The starting design was an 81-residue minibinder with three helices, modelled against a PD-(D/E)XK nuclease domain-containing protein from Gammaproteobacteria.

Target sequence: MFSPDSSLYPWVMKFIEVTTNMCRKDLLNDISSTFQELGFSESTSSKPMTYLRNVKYPSIFPDKSDYAHFVVHTPMRTIQVVAKFQESSGTAIEKLGYTVMDAARSSYDDYLVVCGGSELLKHDRAIEFLNSYRSSAPKLTAVTVEELASFLGPDLGRHAA

Starting design: NSSGMPMSVEELLELAARKRRLVERLRASGSSSSEEMLSAIEEFADILERYAAKFAEHGTDDPELQRQFSAEGEAALAKVQ

A model of the two together, with the target as the first chain:
Amino acid sequence: MFSPDSSLYPWVMKFIEVTTNMCRKDLLNDISSTFQELGFSESTSSKPMTYLRNVKYPSIFPDKSDYAHFVVHTPMRTIQVVAKFQESSGTAIEKLGYTVMDAARSSYDDYLVVCGGSELLKHDRAIEFLNSYRSSAPKLTAVTVEELASFLGPDLGRHAA
Amino acid sequence: NSSGMPMSVEELLELAARKRRLVERLRASGSSSSEEMLSAIEEFADILERYAAKFAEHGTDDPELQRQFSAEGEAALAKVQ
């Protein structure tokens, strides 16, 4: 037995959780597939033209750690990559605010947010919000999955010419 | 209805529509999700739509319909857990 109105049908929330997890996995797979199509290899070491998964780094909270979804090593720079997904209405804007603060303190050269889900992509609000905070978080760029290859392309430009 | 807070007919239909759009997108993108999983999400949307209609006719606080809704929903959820 659960508390308020969402508790009448807890199985509905479980279905939503299942589908949200599927979409997050798909977004992460789309991102890593894009890296591989561009010639990056998955690695556990920091070499040019590799990416690492679930890379630990210090949290905003001093006694805790966070995990970057990816860290990408191009020939030119290191990029912390965060995937953000939201299909239903909710507190996505609050999580975007945390992302800005996280980006402002990143030790990597740049911080890239790859946004998915209709709520985060609706009318480009999430991407515009994140990109509007470059004065506070100079390393931050937000893109869609479809824009990811174009974002990384300049780092690889000498073989693309 | 002020007794308890069941989902409204509109909420059920909106959730169903979101899940149908999700399946459509996943199929179009060549998702790694299995057809079994996509079919389960469609079944979820089917249940939501059917019971939205029943709740619209009989009221969202109808205890027997709430029970039937949950019985079907929990059976469908078991297929994906």

The binder lay mainly along the target helix that carries Trp11, Phe15, Thr19 and Met22. From the binder's second helix, Phe44 rested on target Trp11, Val12 and Phe15, and Ile41 on Thr19 and Met22. Its third helix brought Phe69, Ser70, Glu74 and Leu77 against Trp11, while its first helix and loops added contacts from target Leu8 to Asp26, along with a salt bridge to Glu87.

All structures and outcomes described here were computed, with binding inferred from the scoring of predicted interfaces rather than measured. Each step altered the binder and was compared with the reference, the best design up to that point.

## Step 1: N-terminal loop and third helix

The substitutions p.Met5Leu/p.Pro6Gln/p.Ser70Asn left the score essentially unchanged. Binder Met5 had grazed target Leu8, and leucine extended this light contact to Ser3, Ser6 and Ser7. Gln6 lay against Leu8 as proline had. Asn70 kept the serine's hydrogen bond to target Trp11 and added one to the backbone of Leu8. These additions brought no net gain, and the starting design remained the reference.

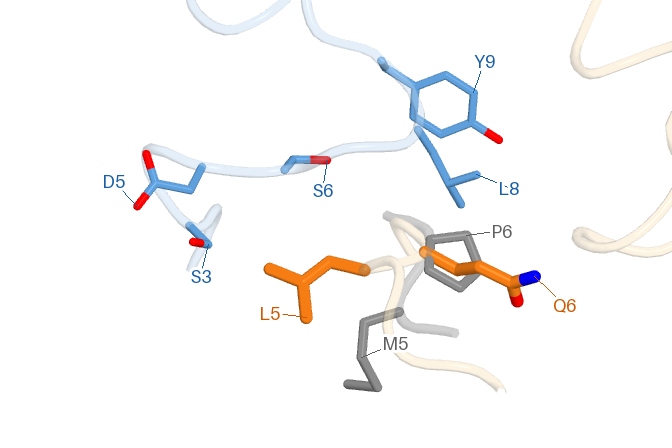
Substitutions p.Met5Leu/p.Pro6Gln near target Ser3, Ser6 and Leu8, with old side chains in gray, new ones in orange and target residues in blue. Here and below, any dashes link polar atoms that lie close in one sampled model; the text counts only contacts that most of the models share.

## Step 2: First helix and following loop

The variant p.Leu15Tyr/p.Leu26Val/p.Ser33Gly was inferior by the score and was set aside. Binder Tyr15 met target Ile16 just as leucine had. Leu26 and Ser33 had both lightly touched target Met22 and Asp26, whereas Val26 had no lasting contact and Gly33 brushed only Met22. Shortening these side chains may have thinned the edge of the interface, although the bulkier tyrosine could also have contributed.

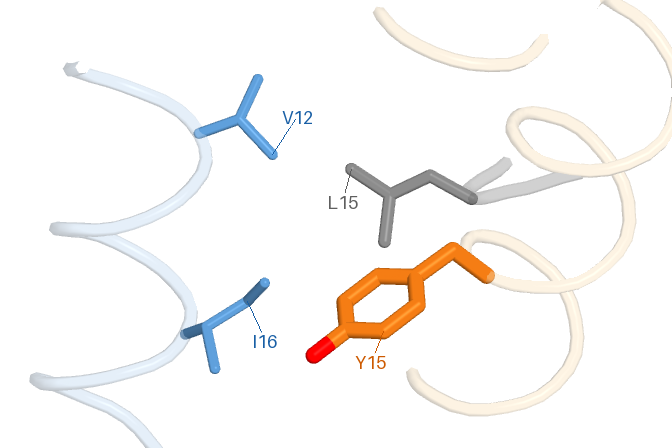
Substitution p.Leu15Tyr beside target Val12 and Ile16.

## Step 3: Position 44

The calculation was indifferent to p.Phe44Leu, which was not retained. Leucine still met target Trp11 and Phe15 but no longer reached Val12. The binder shifted, bringing its Lys19 and Ile41 onto Phe15 and its Ile47 onto Trp11, while losing the Ser70 hydrogen bond and the contact of Ala76 with Phe15. Repacking apparently compensated for the smaller hydrophobic side chain.

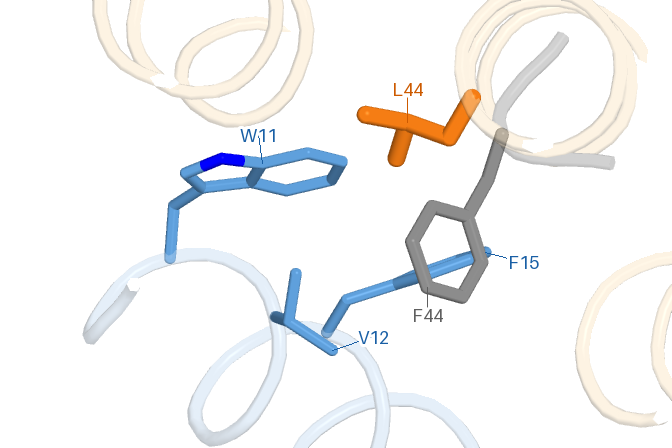
Substitution p.Phe44Leu with target Trp11, Val12 and Phe15.

## Step 4: Positions 33, 69 and 73

The combination p.Ser33His/p.Phe69Trp/p.Gly73Ile was strongly disfavored by the calculation, and no reliable complex was obtained. In the reference, binder Ser33 lay at the margin near target Met22 and Asp26, Phe69 rested on Tyr9 and Trp11, and Gly73 skimmed Trp11 and Phe15. Every replacement was larger, so crowding around Trp11 was a plausible cause, but no single substitution could be blamed.

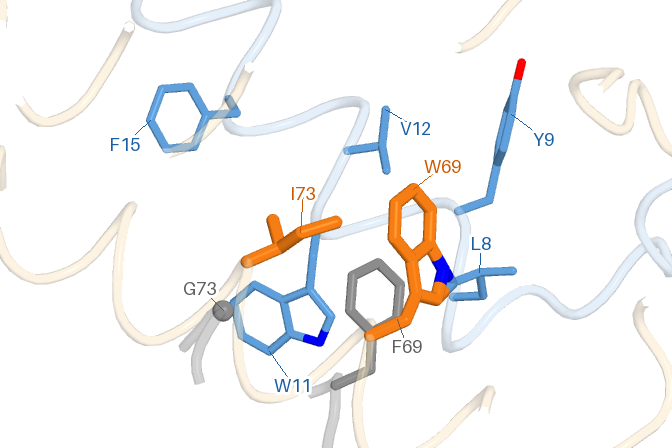
Substitutions p.Phe69Trp/p.Gly73Ile near target Tyr9, Trp11 and Phe15.

## Step 5: Positions 15, 55 and 66

The substitutions p.Leu15Arg/p.Phe55Leu/p.Gln66Glu were expected to reduce affinity sharply. The variant could not be placed with confidence, so only its former contacts were informative. Binder Leu15 had covered target Ile16, Gln66 had leaned on Tyr9, and Phe55 had just reached the same ring. Introducing charges against these largely nonpolar surfaces may have been costly, as may shrinking Phe55.

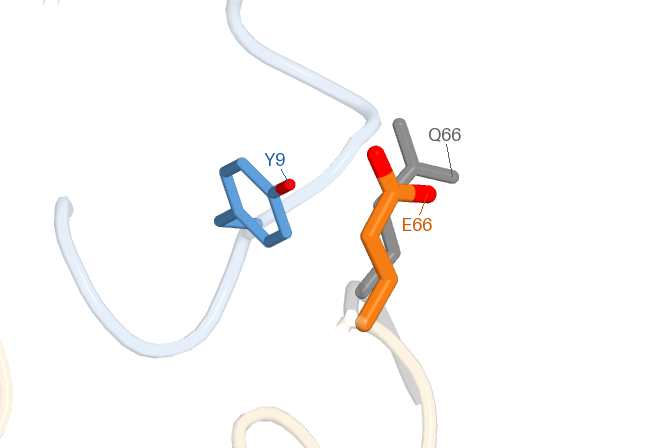
Substitution p.Gln66Glu near target Tyr9, with the variant superimposed on the earlier design's pose.

## Step 6: Position 41

On its own, p.Ile41Met made no appreciable difference to the score. Isoleucine in the binder's second helix had spanned target Thr19 and Met22, whereas the unbranched methionine retained only Thr19. Either hydrophobic residue seemed acceptable here, and the reference stayed as it was.

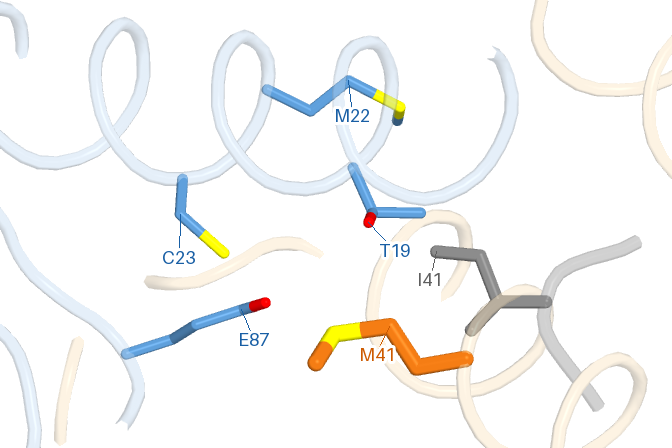
Substitution p.Ile41Met with target Thr19, Met22 and Cys23.

## Step 7: Positions 26, 37 and 74

The calculation disfavored p.Leu26Val/p.Met37Asn/p.Glu74Val. As in step 2, binder Val26 fell short of target Met22 and Asp26. Asn37 still adjoined Met22 and Val74 still adjoined Trp11, but binder Met7 lost its contact with Tyr9. A polar amide is generally a poorer partner for methionine than a hydrophobic chain, which may have added to the effect of shortening position 26. None of these substitutions was kept.

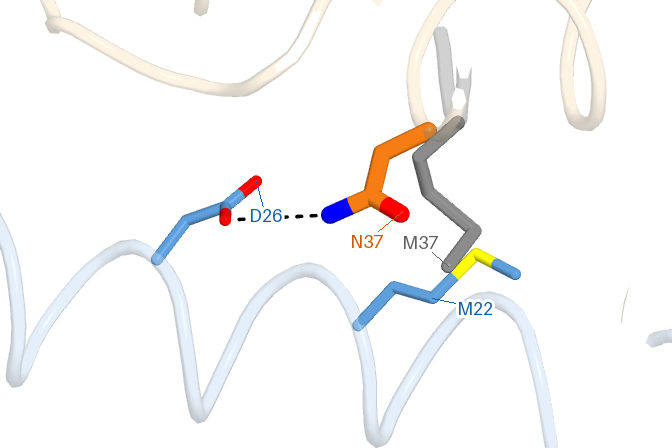
Substitution p.Met37Asn near target Met22 and Asp26, with the old binder superimposed on the new pose.

## Step 8: Positions 38, 47 and 69

With p.Leu38Glu/p.Ile47Thr/p.Phe69Tyr, the design was far inferior by the score and had no dependable binding mode. Binder Leu38 had been in slight contact with target Met22, and Ile47 with Trp11, while Phe69 lay on Tyr9 and Trp11. All three replacements added polarity, which may have weakened either the hydrophobic interface or the packing between the binder's own helices.

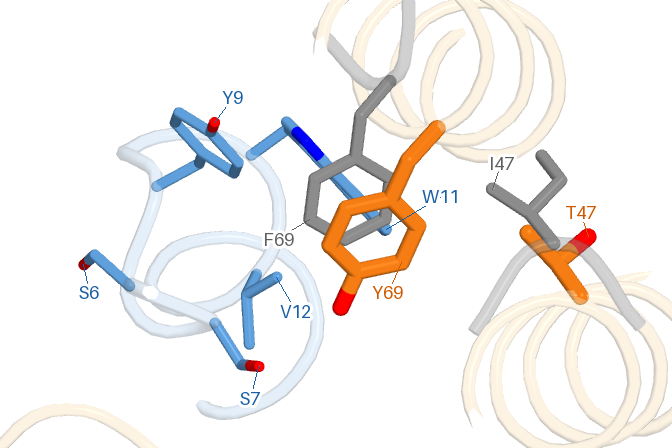
Substitutions p.Ile47Thr/p.Phe69Tyr near target Tyr9, Trp11 and Val12.

## Step 9: Position 73

The single substitution p.Gly73Ala was expected to reduce affinity greatly, and the predicted placement became uncertain. Binder Gly73 had made only glancing contact with target Trp11 and Phe15, yet one added methyl group was enough to upset the model. Glycine probably left the space that allowed the third helix to approach these rings. The same constraint could have accounted for step 4.

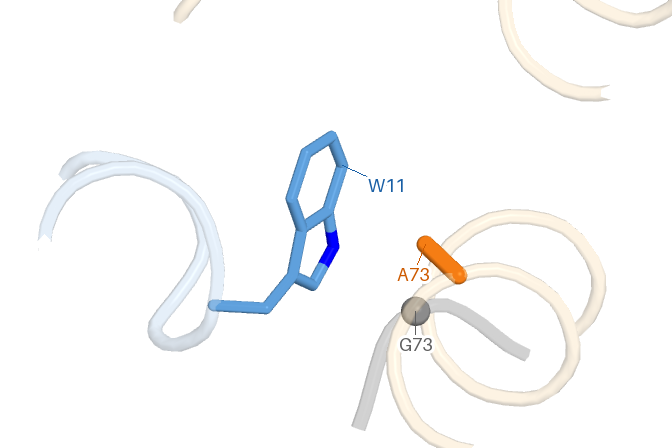
Substitution p.Gly73Ala beside target Trp11.

## Step 10: Position 19

The charge reversal p.Lys19Glu was favored by the calculation and gave a new reference. Binder Glu19 preserved the lysine's hydrogen bond to target Thr19 and also packed against that residue. The pose shifted, settling binder Leu26 onto target Met22, Cys23 and Asp26, while Met7 left Val12 and Gln66 left Tyr9. The benefit may have come from this reseating of the first helix, since no new salt bridge was seen.

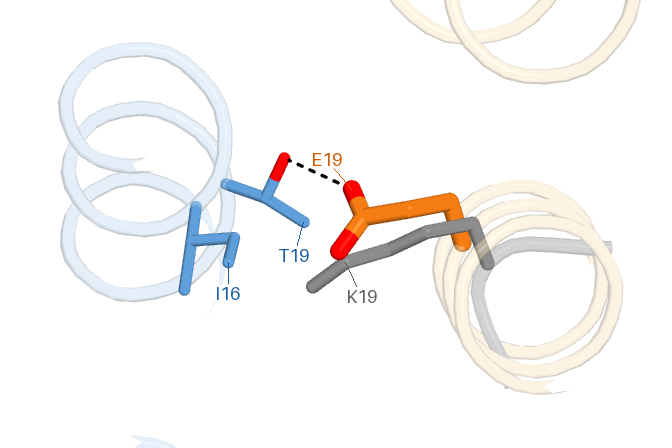
Substitution p.Lys19Glu with target Ile16 and Thr19.

## Step 11: Position 70

Introduced into the new reference, p.Ser70Phe was inferior by the score and was dropped. The phenyl ring lay against target Trp11 but could not replace the serine's hydrogen bond. Binder Leu26 also lost contact with Met22, and Ala76 with Phe15. A small polar partner for the indole thus seemed more suitable than additional aromatic surface.

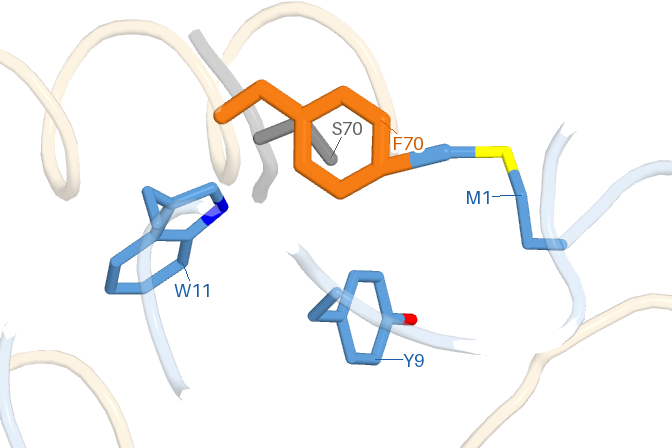
Substitution p.Ser70Phe near target Met1, Tyr9 and Trp11.

## Step 12: Positions 2, 25 and 71

The set p.Ser2Asn/p.Arg25Ala/p.Ala71Val was expected to enhance affinity and was carried forward. Binder positions 2 and 71 had no persistent target contact before or after, and Ala25 gave up the arginine's contact with target Phe85. The gains appeared elsewhere, as binder Met7 returned to Val12, Gln66 returned to Tyr9, and Glu11 met Phe2. The contacts at the substituted positions did not explain the improvement.

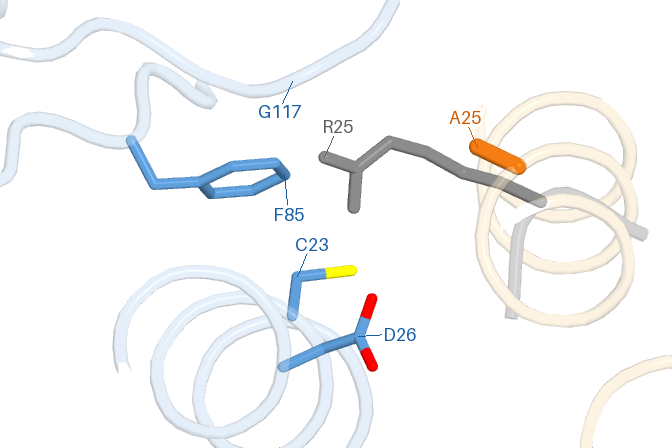
Substitution p.Arg25Ala near target Cys23, Asp26 and Phe85.

## Step 13: Positions 3, 66 and 73

The variant p.Ser3His/p.Gln66Phe/p.Gly73Pro was heavily disfavored and was discarded. Binder position 3 remained free of stable contacts, Phe66 kept target Tyr9 but lost Leu8, and Pro73 pressed against Trp11. Binder Ser31 gained a hydrogen bond to Asp26, but Glu11 and Leu15 parted from Phe2, and Leu26 from Met22. Proline both adds bulk and disrupts helices, making it the likeliest cause in view of step 9.

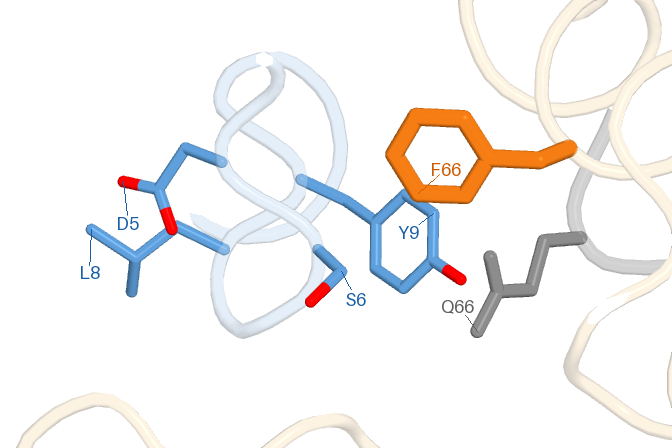
Substitution p.Gln66Phe near target Ser6, Leu8 and Tyr9.

## Step 14: Positions 37, 41 and 70

Together, p.Met37Leu/p.Ile41Met/p.Ser70Asn were superior by the score, and the variant became the reference. Binder Leu37 covered target Thr19 as well as Met22, and Met41 lay on Thr19 and Cys23, whereas Ile41 in the preceding reference had met Phe15. Asn70 again bonded to both Trp11 and the Leu8 backbone.

The pose changed once more, placing binder Met7 on target Ser6, Glu14 on Phe2 and Arg18 on Ser88, while Glu11 left Phe2 and Glu19 left Thr19. Met41 and Asn70 had each appeared earlier without benefit, so the gain could have reflected Leu37, the combination or the altered background.

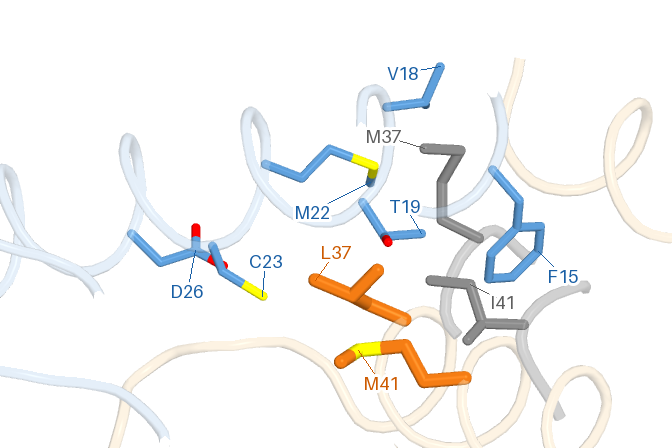
Substitutions p.Met37Leu/p.Ile41Met along target Phe15, Thr19, Met22 and Cys23.

## Step 15: Positions 18, 22 and 48

The substitutions p.Arg18Phe/p.Leu22Tyr/p.Leu48Ile were expected to reduce affinity substantially and were not adopted. Binder Phe18 kept target Phe2 but lost the arginine's contact with Ser88, including a backbone hydrogen bond that a phenyl ring cannot form. Tyr22 retained Phe85 and exchanged Gly117 for Cys23, while Ile48 stayed on Trp11. Binder Met5 also lost its backbone bond to Ser6, Met7 left Tyr9, and Glu14 left Phe2. The two aromatic residues may have unseated the first helix, although neither was tested alone.

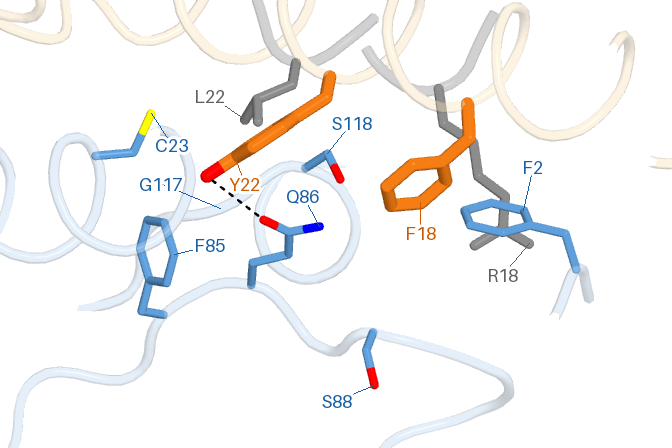
Substitutions p.Arg18Phe/p.Leu22Tyr near target Phe2, Cys23, Phe85, Ser88 and Gly117.

## The resulting design and the target's preferences

The best design came from step 14 and carried p.Ser2Asn/p.Lys19Glu/p.Arg25Ala/p.Met37Leu/p.Ile41Met/p.Ser70Asn/p.Ala71Val. It was far superior to the start by the score, and its interface was predicted with confidence.

Final design: NNSGMPMSVEELLELAARERRLVEALRASGSSSSEELLSAMEEFADILERYAAKFAEHGTDDPELQRQFNVEGEAALAKVQ

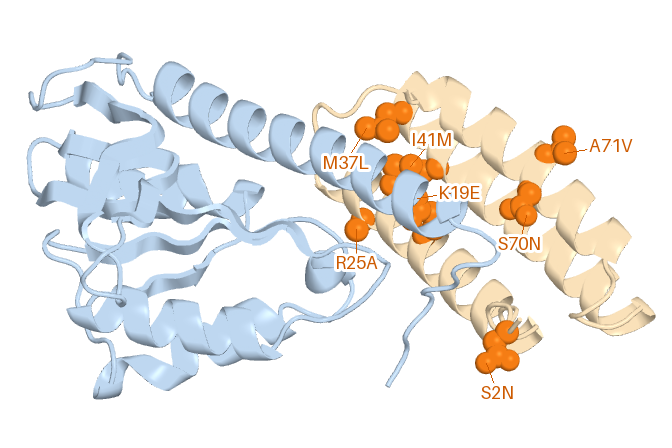
The whole final complex, with the target in pale blue, the binder in pale orange and side chains that differ from the start as orange spheres.

The predictions favored a hydrophobic cover for target Tyr9, Trp11 and Phe15, supplied by binder Phe44, Ile47, Leu48, Phe69 and Leu77, with leucine tolerated at position 44. They favored glycine at position 73 and a small hydrogen-bonding residue, serine or asparagine, at position 70. Further along the target helix, Thr19, Met22 and Cys23 were well served by Leu37 and Met41 together.

In the binder's first helix, the preferred model placed Leu15 on target Phe2, Pro4 and Ile16, and Leu22 and Leu26 on Phe85, while Arg18 and Glu19 formed hydrogen bonds to Ser88. The clearest changes to avoid, by the calculation, were a side chain at position 73 and phenylalanine at position 70. On the weaker evidence of combined substitutions, the predictions also argued against shortening Leu26, adding charge or polarity to the hydrophobic face, and placing aromatic rings at positions 18 and 22.